# Mutations in a minibinder against a DUF1871 family protein

The target was a DUF1871 family protein from Bacteroidota.

Target sequence: MNNKELWKEVDRILWEEWDPIGVNDYGGPDDEYRSYVPSIVKLIQENADEMKIRKQLHQHANVNMGLSSSLDSHAKTSEKLNKLKTVYNTM

Starting binder sequence: SRERTNRKVLEFLRFARFLINMHASGVRISREEAERLMRETERLKSLLLRAIAENAESEEDRRKYLEIAYKIADIAENLIRRMIIQ

Computed backbone of the complex, before any changes:
């Protein structure tokens, strides 16, 4: 697995599964969360633990996007992103 | 129609993205500017709420659209308040 494949899978997960605003059903552009992909990819490449990934999602939601989400609301997404570490081994 | 209502969701979301980008860039605004942005928030929210009332195809659709309308409004209001010059 390479970094391009990792980037694409993170991009897909943030749009299809995370979607903290809840807009993916309304026909908008699928790049809504693309700006957050690089920070998540970096954490995965650094072998950051699941909680670090979860805290990053929470920061994007609440600080960047103005949401009032709980840390726990990001758990499903952070667990799925964390599993990418075992499928996409990078140097 | 659903297409019409979805366009109003996306229009409101585009406004919220504009505020997200302003906030991320460190923009600060006066109370007068904040009031103008709050009025625009209410205008776009009202247009979307009207479209929902006129076009919702089921109670489940109506509920989903209302949830997104209020969530986008909350995002806009939170970001506007954060940008006000202290």
């Amino acid at each position: 697995m390479n970094n391009k494949e990792l980037w694409k899978e993170v991009d897909r997960i943030l749009w299809e599964e995370w979607d903290p605003i809840g807009v993916n059903d309304y026909g908008g552009p699928d790049d809504e969360y693309r700006s957050y992909v690089p920070s998540i990819v970096k954490l995965i490449q650094e072998n950051a633990d699941e909680m670090k990934i979860r805290k990053q999602l929470h920061q994007h939601a609440n600080v960047n996007m103005g949401l009032s989400s709980s840390l726990d609301s990001h758990a499903k997404t952070s667990e799925k992103l964390n599993k990418l570490k075992t499928v996409y081994n990078t140097m | 129609s659903r297409e019409r209502t979805n366009r109003k969701v996306l229009e409101f979301l585009r406004f919220a993205r504009f505020l997200i980008n302003m906030h991320a860039s460190g923009v600060r605004i006066s109370r007068e500017e904040a009031e103008r942005l709050m009025r625009e928030t209410e205008r776009l929210k009202s247009l979307l709420l009207r479209a929902i009332a006129e076009n919702a195809e089921s109670e489940e659709d109506r509920r989903k659209y209302l949830e997104i309308a209020y969530k986008i409004a909350d995002i806009a209001e939170n970001l506007i308040r954060r940008m006000i010059i202290q």

All structures and outcomes were computed, and none was measured in an experiment.

## Step 1: Tyr65Phe + Ile75Trp

In the binder's third helix, Tyr65 rested against target Tyr26, and Ile75 against target Ile21 and Leu67. The variant was compared with the starting design, the first incumbent, and its predicted binding was far worse. It could not be placed reliably on the target. Crowding by tryptophan or loss of the tyrosine hydroxyl may have been responsible.

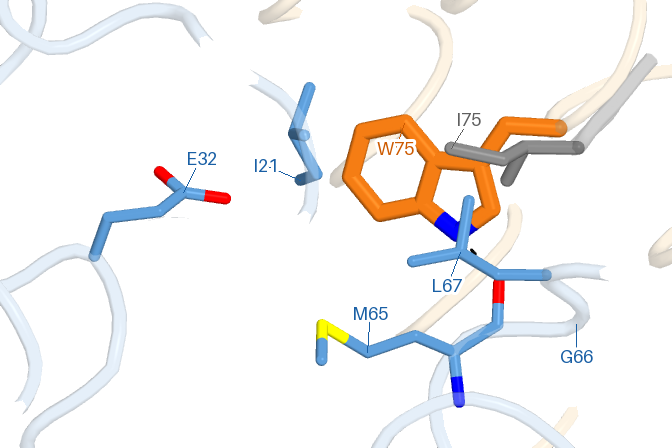
Ile75Trp, with the old side chain in gray, the new one in orange, and target residues including Ile21, Met65 and Leu67 in blue. Dashes in these pictures mark polar contacts in a single prediction; the discussion ignores those that don't recur across predictions.

## Step 2: Leu13Lys + Ile68Tyr

Leu13, in the binder's first helix, touched target Ile21 and Val23, while Ile68, in the third, met target Ile21, Gly22, Val23 and Tyr26. With both mutations in place, the binder was predicted to fall far short of the incumbent. No dependable binding arrangement emerged. A charge and a bulky ring could each have disturbed this largely nonpolar patch.

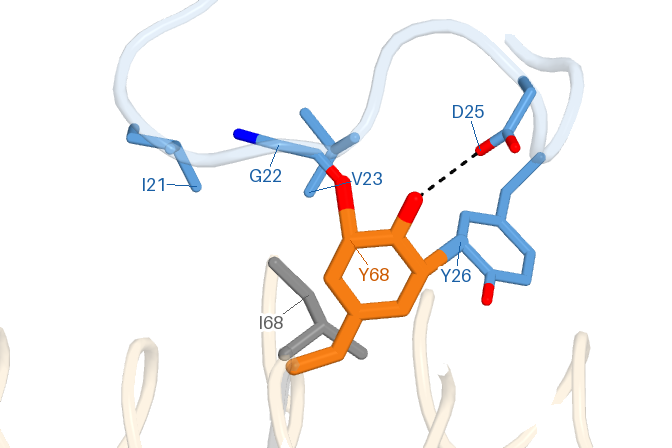
Ile68Tyr beside target Ile21, Gly22, Val23 and Tyr26.

## Step 3: Leu10Gln + Leu79Ile

Leu10 in the binder's first helix lay against target Tyr26 and Gly28, and Leu79 in the third against target Met65 and Gly66. The computed consequence for complex formation was a gain, and the variant became the incumbent.

Gln10 hydrogen-bonded to the backbone of target Gly27, while Ile79 stayed against target Gly66. Binder Arg2 and Asn6 gained bonds to the backbone of target Asp25 and Gly27, respectively, although some packing against target Tyr26 was lost. Glycine leaves a loop's backbone accessible, which probably suited an amide better than leucine, but neither mutation was tested alone.

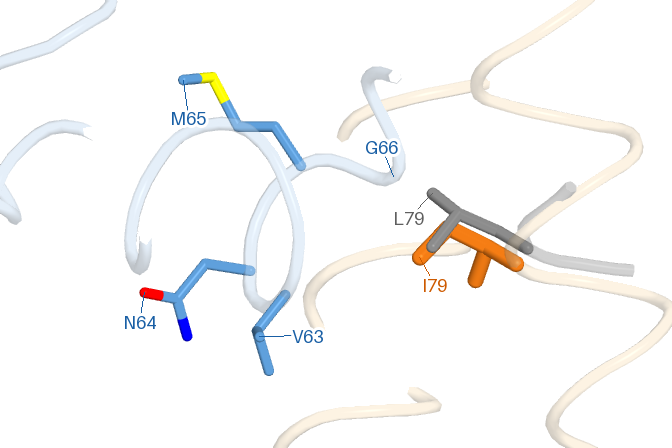
Leu79Ile beside target Val63, Asn64, Met65 and Gly66.

## Step 4: Asp61Trp

Asp61, in the binder's third helix, only grazed target Tyr26. Set against the incumbent, the variant was predicted to bind worse. Trp61 did pack against that tyrosine, but binder Arg2 and Asn6 lost their new backbone hydrogen bonds. The added packing apparently came at the expense of a more useful polar arrangement.

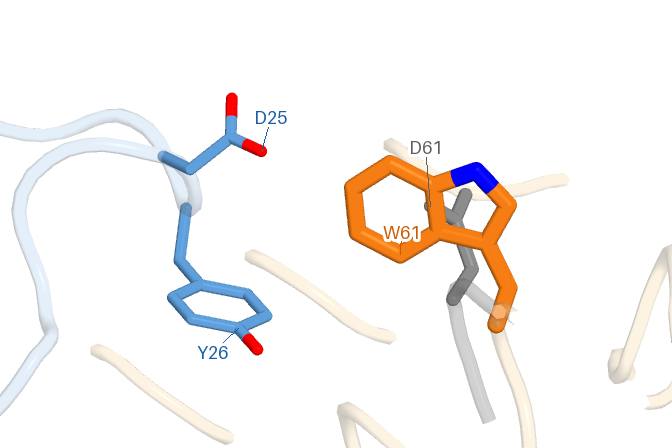
Asp61Trp beside target Asp25 and Tyr26.

## Step 5: Tyr65Phe + Ile68Val

Binder Tyr65 and Ile68 both touched target Tyr26, and Ile68 also reached target Gly22 and Val23. With these side chains trimmed, modelled binding fell far below the incumbent's.

Both new residues still met target Tyr26, but Val68 no longer reached target Val23, and binder Asn6 and Val9 let go of target Gly27. A new salt bridge from binder Arg2 to target Asp25 did not compensate. The missing hydroxyl, the missing methyl or both may have helped to seat the target loop.

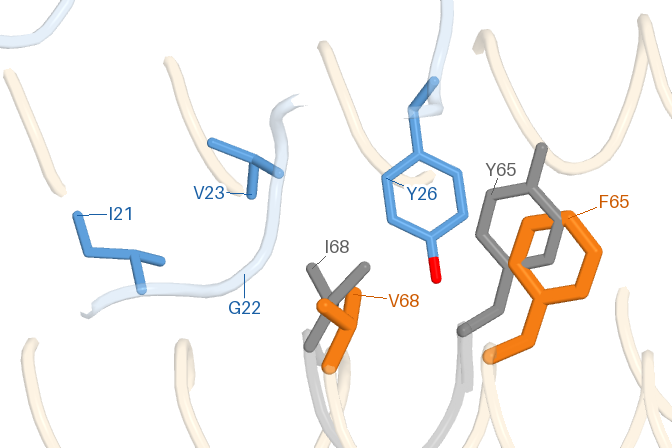
Tyr65Phe + Ile68Val with target Ile21, Gly22, Val23 and Tyr26.

## Step 6: Ile68Trp + Ile79His

Binder Ile68 sat against target Gly22, Val23 and Tyr26, and binder Ile79 against target Gly66. The predicted effect on binding was a large loss. The complex was too uncertain for contacts to be assigned. Introducing rings against both target loops at once may have prevented a close fit.

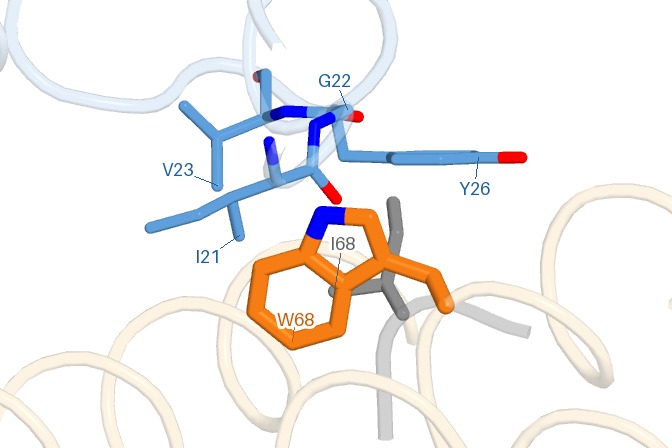
Ile68Trp beside target Ile21, Gly22, Val23 and Tyr26.

## Step 7: Asp61Pro + Asn78His

In the binder's third helix, Asp61 brushed target Tyr26 and Asn78 hydrogen-bonded to the backbone of target Gly66. The variant's computed binding was judged worse than the incumbent's. Both new residues preserved these contacts, which therefore did not explain the result. Proline may have strained the helix, although its effect was not isolated.

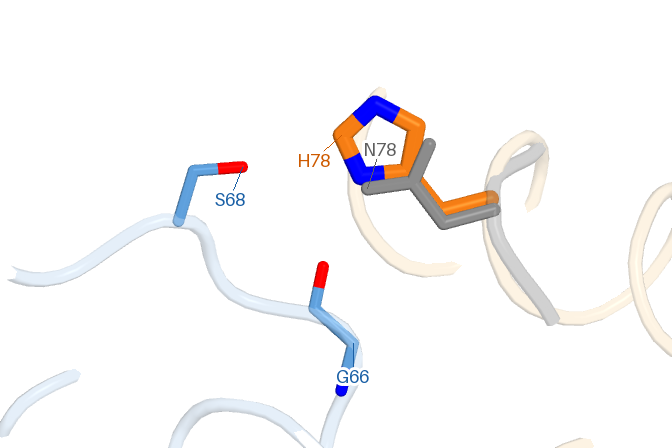
Asn78His beside target Gly66 and Ser68.

## Step 8: Ile75Gly

Binder Ile75 packed against target Ile21 and Leu67. With glycine in its place, the binder was predicted to outbind the incumbent, and the mutation was carried forward.

Gly75 made only glancing contact with target Met65, Gly66 and Leu67. Elsewhere, binder Ile72 reached target Ile21 and binder Arg17 gained a salt bridge to target Asp31, while some other contacts lapsed. Although glycine usually destabilizes a helix, removing this side chain probably allowed its neighbors to settle more favorably on the target.

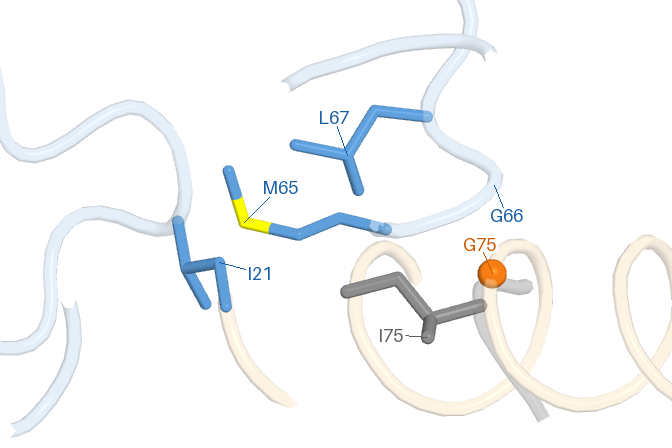
Ile75Gly among target Ile21, Met65, Gly66 and Leu67.

## Step 9: Arg2Tyr + Arg82Ile

Near the start of the binder, Arg2 bonded to the backbone of target Asp25 and touched target Tyr26. Near its end, Arg82 bonded to the backbone of target Asn62 and Val63. Replacing both brought a loss in predicted binding. Neither new residue held a stable contact, suggesting that arginine's reach and hydrogen-bond donors mattered at one or both sites.

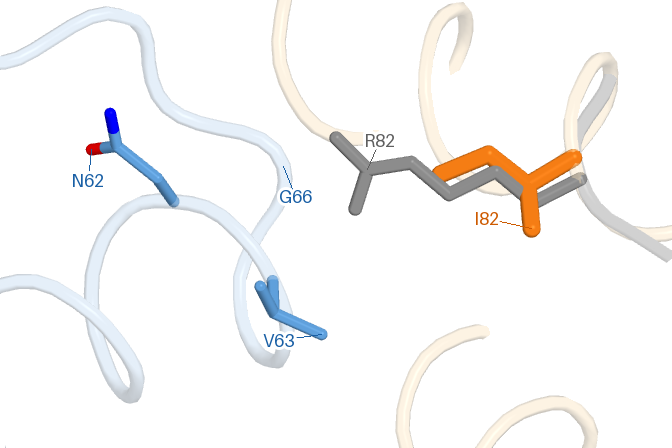
Arg82Ile with target Asn62, Val63 and Gly66.

## Step 10: Arg17Tyr

Arg17, in the binder's first helix, formed salt bridges with target Asp31 and Glu32. In comparison with the incumbent, the variant was predicted to bind far worse. Tyr17 packed against target Glu32 and hydrogen-bonded to its side chain and backbone, but both salt bridges were gone. A rigid, bulky ring may have fitted this acidic site poorly, quite apart from the missing charge.

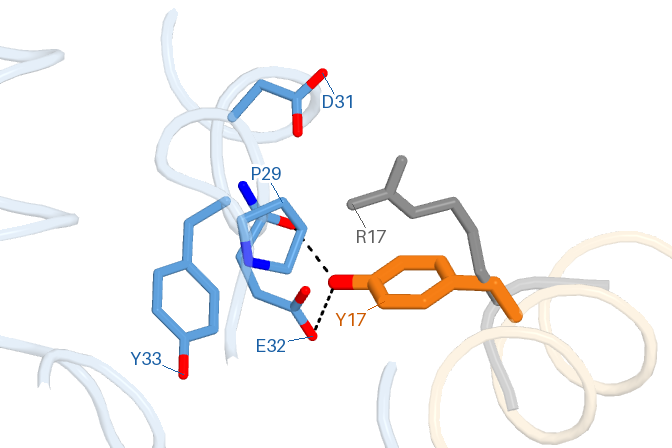
Arg17Tyr beside target Pro29, Asp31, Glu32 and Tyr33.

## Step 11: Asp61Leu + Tyr65Ile

Binder Tyr65 leaned on target Tyr26, which binder Asp61 scarcely reached. With both replaced, the binder was expected to underperform the incumbent by a wide margin.

Leu61 and Ile65 both packed against target Tyr26, but binder Val9 lost target Gly27 and binder Leu13 lost target Glu32. As in step 4, extra hydrophobic contact with the target tyrosine may have displaced the first helix. Loss of the binder's own tyrosine was another possible cause.

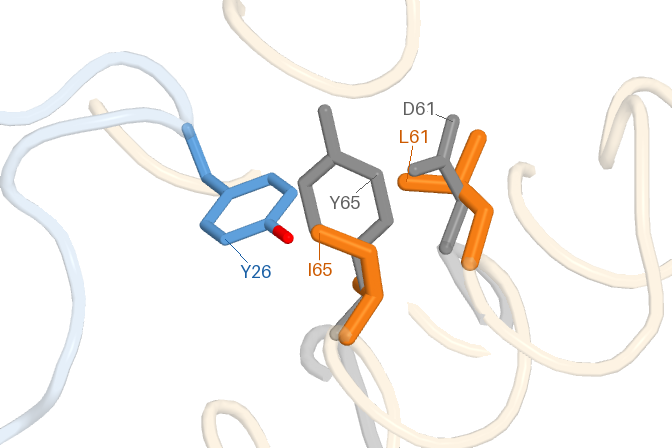
Asp61Leu + Tyr65Ile around target Tyr26.

## Step 12: Leu13Glu + Gly75Leu

Binder Leu13 touched target Val23 and Glu32, while binder Gly75 skimmed target Met65, Gly66 and Leu67. The modelled consequence for complex formation was a large loss, and no reliable placement was found. Glu13 might have been repelled by target Glu32, and Leu75 would have restored the bulk removed in step 8, but their contributions could not be separated.

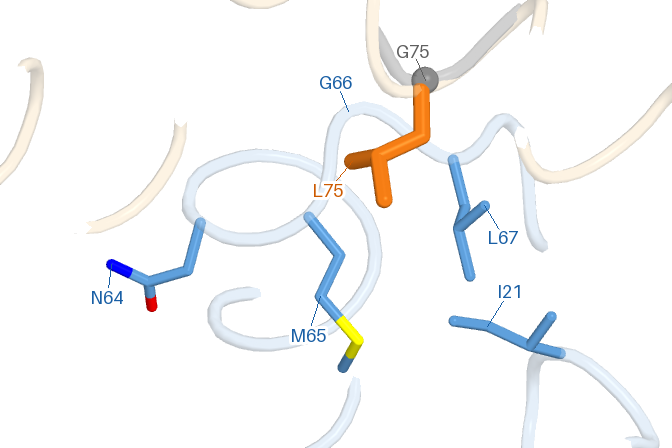
Gly75Leu, overlaid on the earlier design's pose, with target Ile21, Met65, Gly66 and Leu67.

## Step 13: Ala16His + Leu44Ile

Neither Ala16, in the binder's first helix, nor Leu44, in its second, had a persistent contact with the target. The variant's predicted binding was better than the incumbent's, and both mutations were retained.

His16 packed against target Met65 and hydrogen-bonded to its backbone, whereas Ile44 remained outside the interface. Binder Lys71 regained contact with target Leu67, and binder Arg17 lost its bridge to target Asp31. Histidine, offering both a flat surface and a polar nitrogen, was the likelier contributor, although an indirect effect of Ile44 could not be excluded.

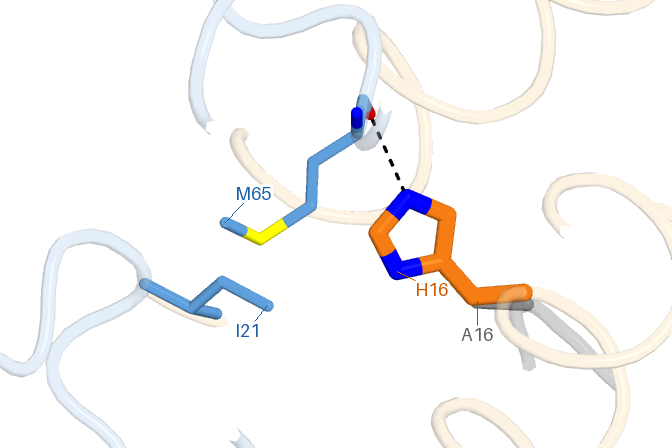
Ala16His beside target Ile21 and Met65.

## Step 14: Arg2Lys + Val9Arg

In the binder's first helix, Arg2 engaged target Tyr26 and the backbone of target Asp25, and Val9 touched target Gly27. Carrying both mutations, the binder trailed the incumbent in computed affinity.

Lys2 made no lasting contact, while Arg9 formed a salt bridge with target Asp25 and lay against target Tyr26. Binder Asn6 and Gln10 both lost their hydrogen bonds to target Gly27. The new charge pair seemed a poor exchange for those backbone bonds.

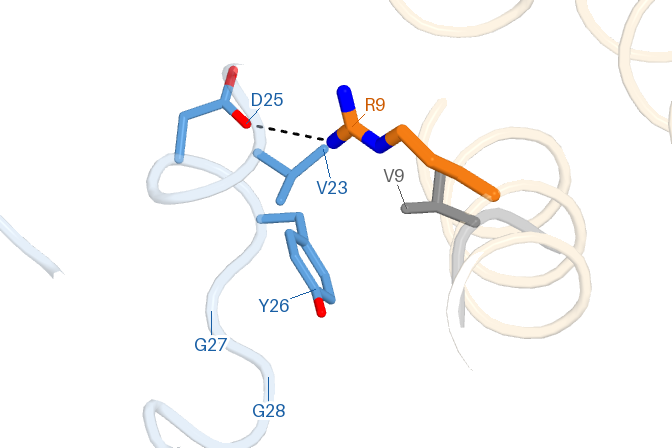
Val9Arg with target Asp25, Tyr26 and Gly27.

## Step 15: Lys64Phe + Arg82Ile

In the binder's third helix, Lys64 lay against target Tyr26 and Arg82 held the backbone of target Asn62 and Val63. The predicted result was weaker binding.

Phe64 touched target Asp25 and Tyr26, but Ile82 again found no stable partner, and binder Arg2 and Asn6 lost their bonds to target Asp25 and Gly27. The recurrence of Arg82Ile in a weaker variant pointed to a role for the arginine, though the new ring may also have shifted the target loop.

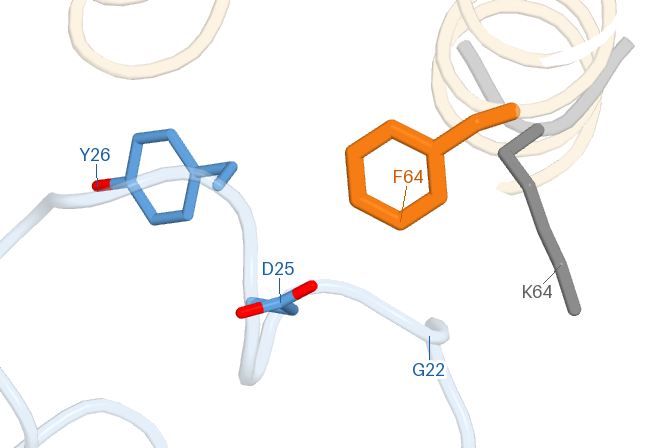
Lys64Phe beside target Gly22, Asp25 and Tyr26.

## Step 16: Ile68Trp

Binder Ile68, still against target Gly22, Val23 and Tyr26, was now mutated alone. Assessed against the incumbent, the variant had worse modelled binding.

Trp68 kept contact with target Tyr26 and bonded to the backbone of target Ile21, but no longer covered target Gly22 and Val23. Binder Arg2 and Asn6 also lost backbone bonds. The indole was probably the wrong shape for a space that isoleucine filled well.

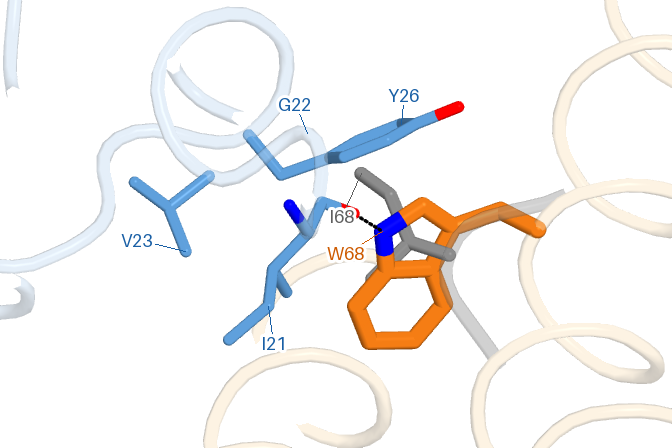
Ile68Trp among target Ile21, Gly22, Val23 and Tyr26.

## Step 17: Leu13Tyr + Arg17Lys

Binder Leu13 rested on target Val23 and Glu32, and binder Arg17 formed a salt bridge with the same glutamate. With both mutations present, the binder was predicted to lag far behind the incumbent.

Tyr13 lay against target Gly28 and Pro29 instead, and Lys17 bonded to the backbone of target Glu32 without forming a salt bridge. The tyrosine may have been too large for leucine's site, although the lysine could also have contributed.

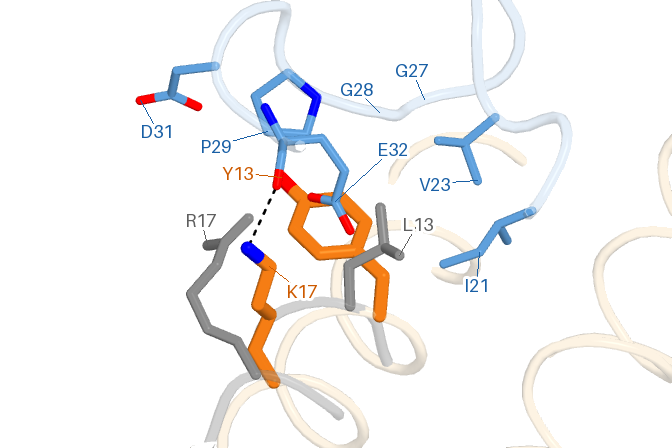
Leu13Tyr + Arg17Lys with target Val23, Gly28, Pro29 and Glu32.

## Step 18: Arg17Asn

Binder Arg17, the salt-bridge partner of target Glu32, was exchanged for a short, neutral amide. This made essentially no difference to computed binding, and the incumbent was kept. Asn17 hydrogen-bonded to the same glutamate. A positive charge thus seemed dispensable, which suggested that tyrosine's size or shape lay behind the loss in step 10.

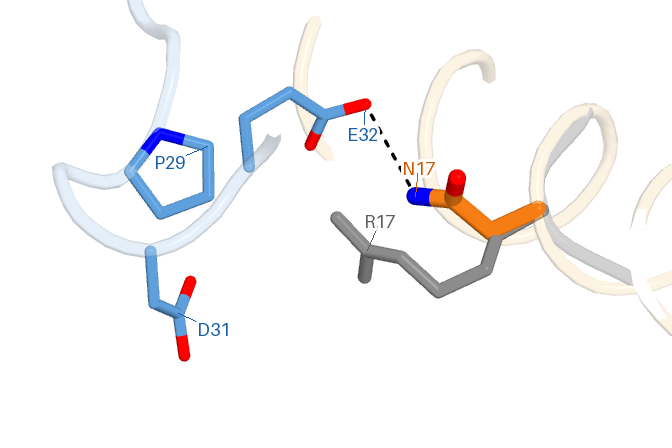
Arg17Asn beside target Pro29, Asp31 and Glu32.

## Step 19: Ile20Arg + Ile68Pro

Ile20, in the binder's first helix, touched target Asn64 and Met65, while binder Ile68 covered target Gly22, Val23 and Tyr26. The variant's predicted binding was judged worse than the incumbent's.

Arg20 preserved the packing and added a salt bridge to target Glu32. Pro68 met target Ile21 and Val23 but left target Gly22 and Tyr26, and binder Arg2 and Asn6 lost backbone bonds. Distortion of the helix by proline was a plausible cause, but neither mutation was examined separately.

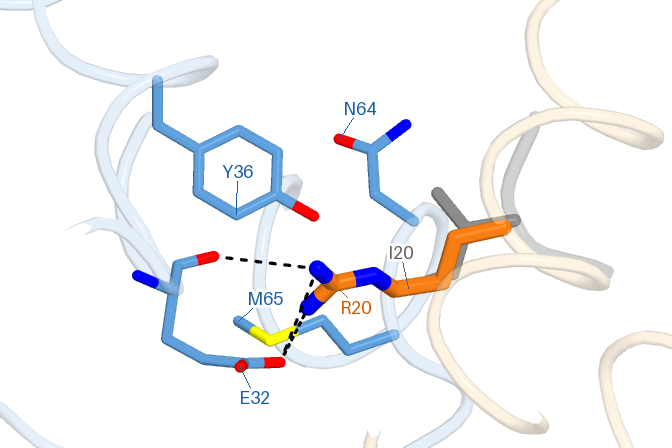
Ile20Arg among target Glu32, Tyr36, Asn64 and Met65.

## The resulting design

The best design carried Leu10Gln + Ala16His + Leu44Ile + Ile75Gly + Leu79Ile. It was predicted to bind far better than the starting design, with a confidently modelled interface.

Final binder sequence: SRERTNRKVQEFLRFHRFLINMHASGVRISREEAERLMRETERIKSLLLRAIAENAESEEDRRKYLEIAYKIADGAENIIRRMIIQ

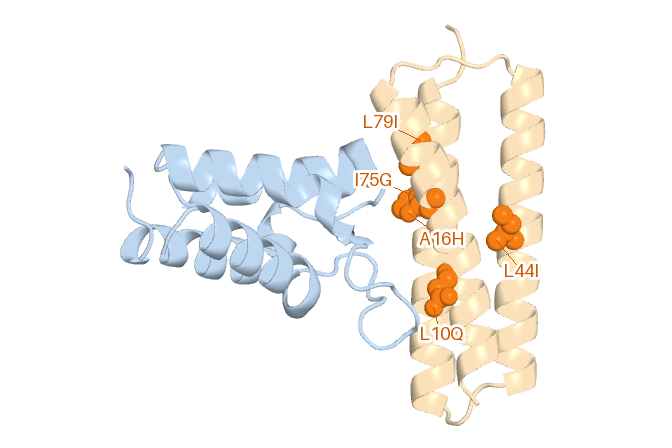
The final complex, with the target in pale blue, the binder in pale orange and the side chains that differ from the start as orange spheres.

## What the target wanted from a binder

The predictions favored a binder whose first and third helices combined compact hydrophobic packing with hydrogen bonds to the backbone of two target loops. Along one loop, binder Arg2, Asn6 and Gln10 bonded to target Asp25 and Gly27, and binder Lys71 to target Pro20. At the other loop and the adjoining helix end, binder His16, Asn78 and Arg82 bonded to target Met65, Gly66, Asn62 and Val63. These sites appeared to suit polar side chains with enough reach to meet the backbone.

For packing, the favored binder residues were Leu13 and Ile68 around target Val23, Tyr65 against target Tyr26, and Ile20 and Ile79 near target Met65, although most of this evidence came from paired mutations. Single mutations favored glycine over isoleucine at binder position 75, and allowed either arginine or asparagine at position 17, opposite target Glu32.

The predictions disfavored tyrosine at binder position 17 and tryptophan at 61 or 68. Variants with a charged or aromatic residue at 13, or proline in the third helix, also fared poorly, though always alongside another mutation. New salt bridges or extra packing against target Tyr26 did not raise predicted affinity when the first helix lost backbone hydrogen bonds in the exchange.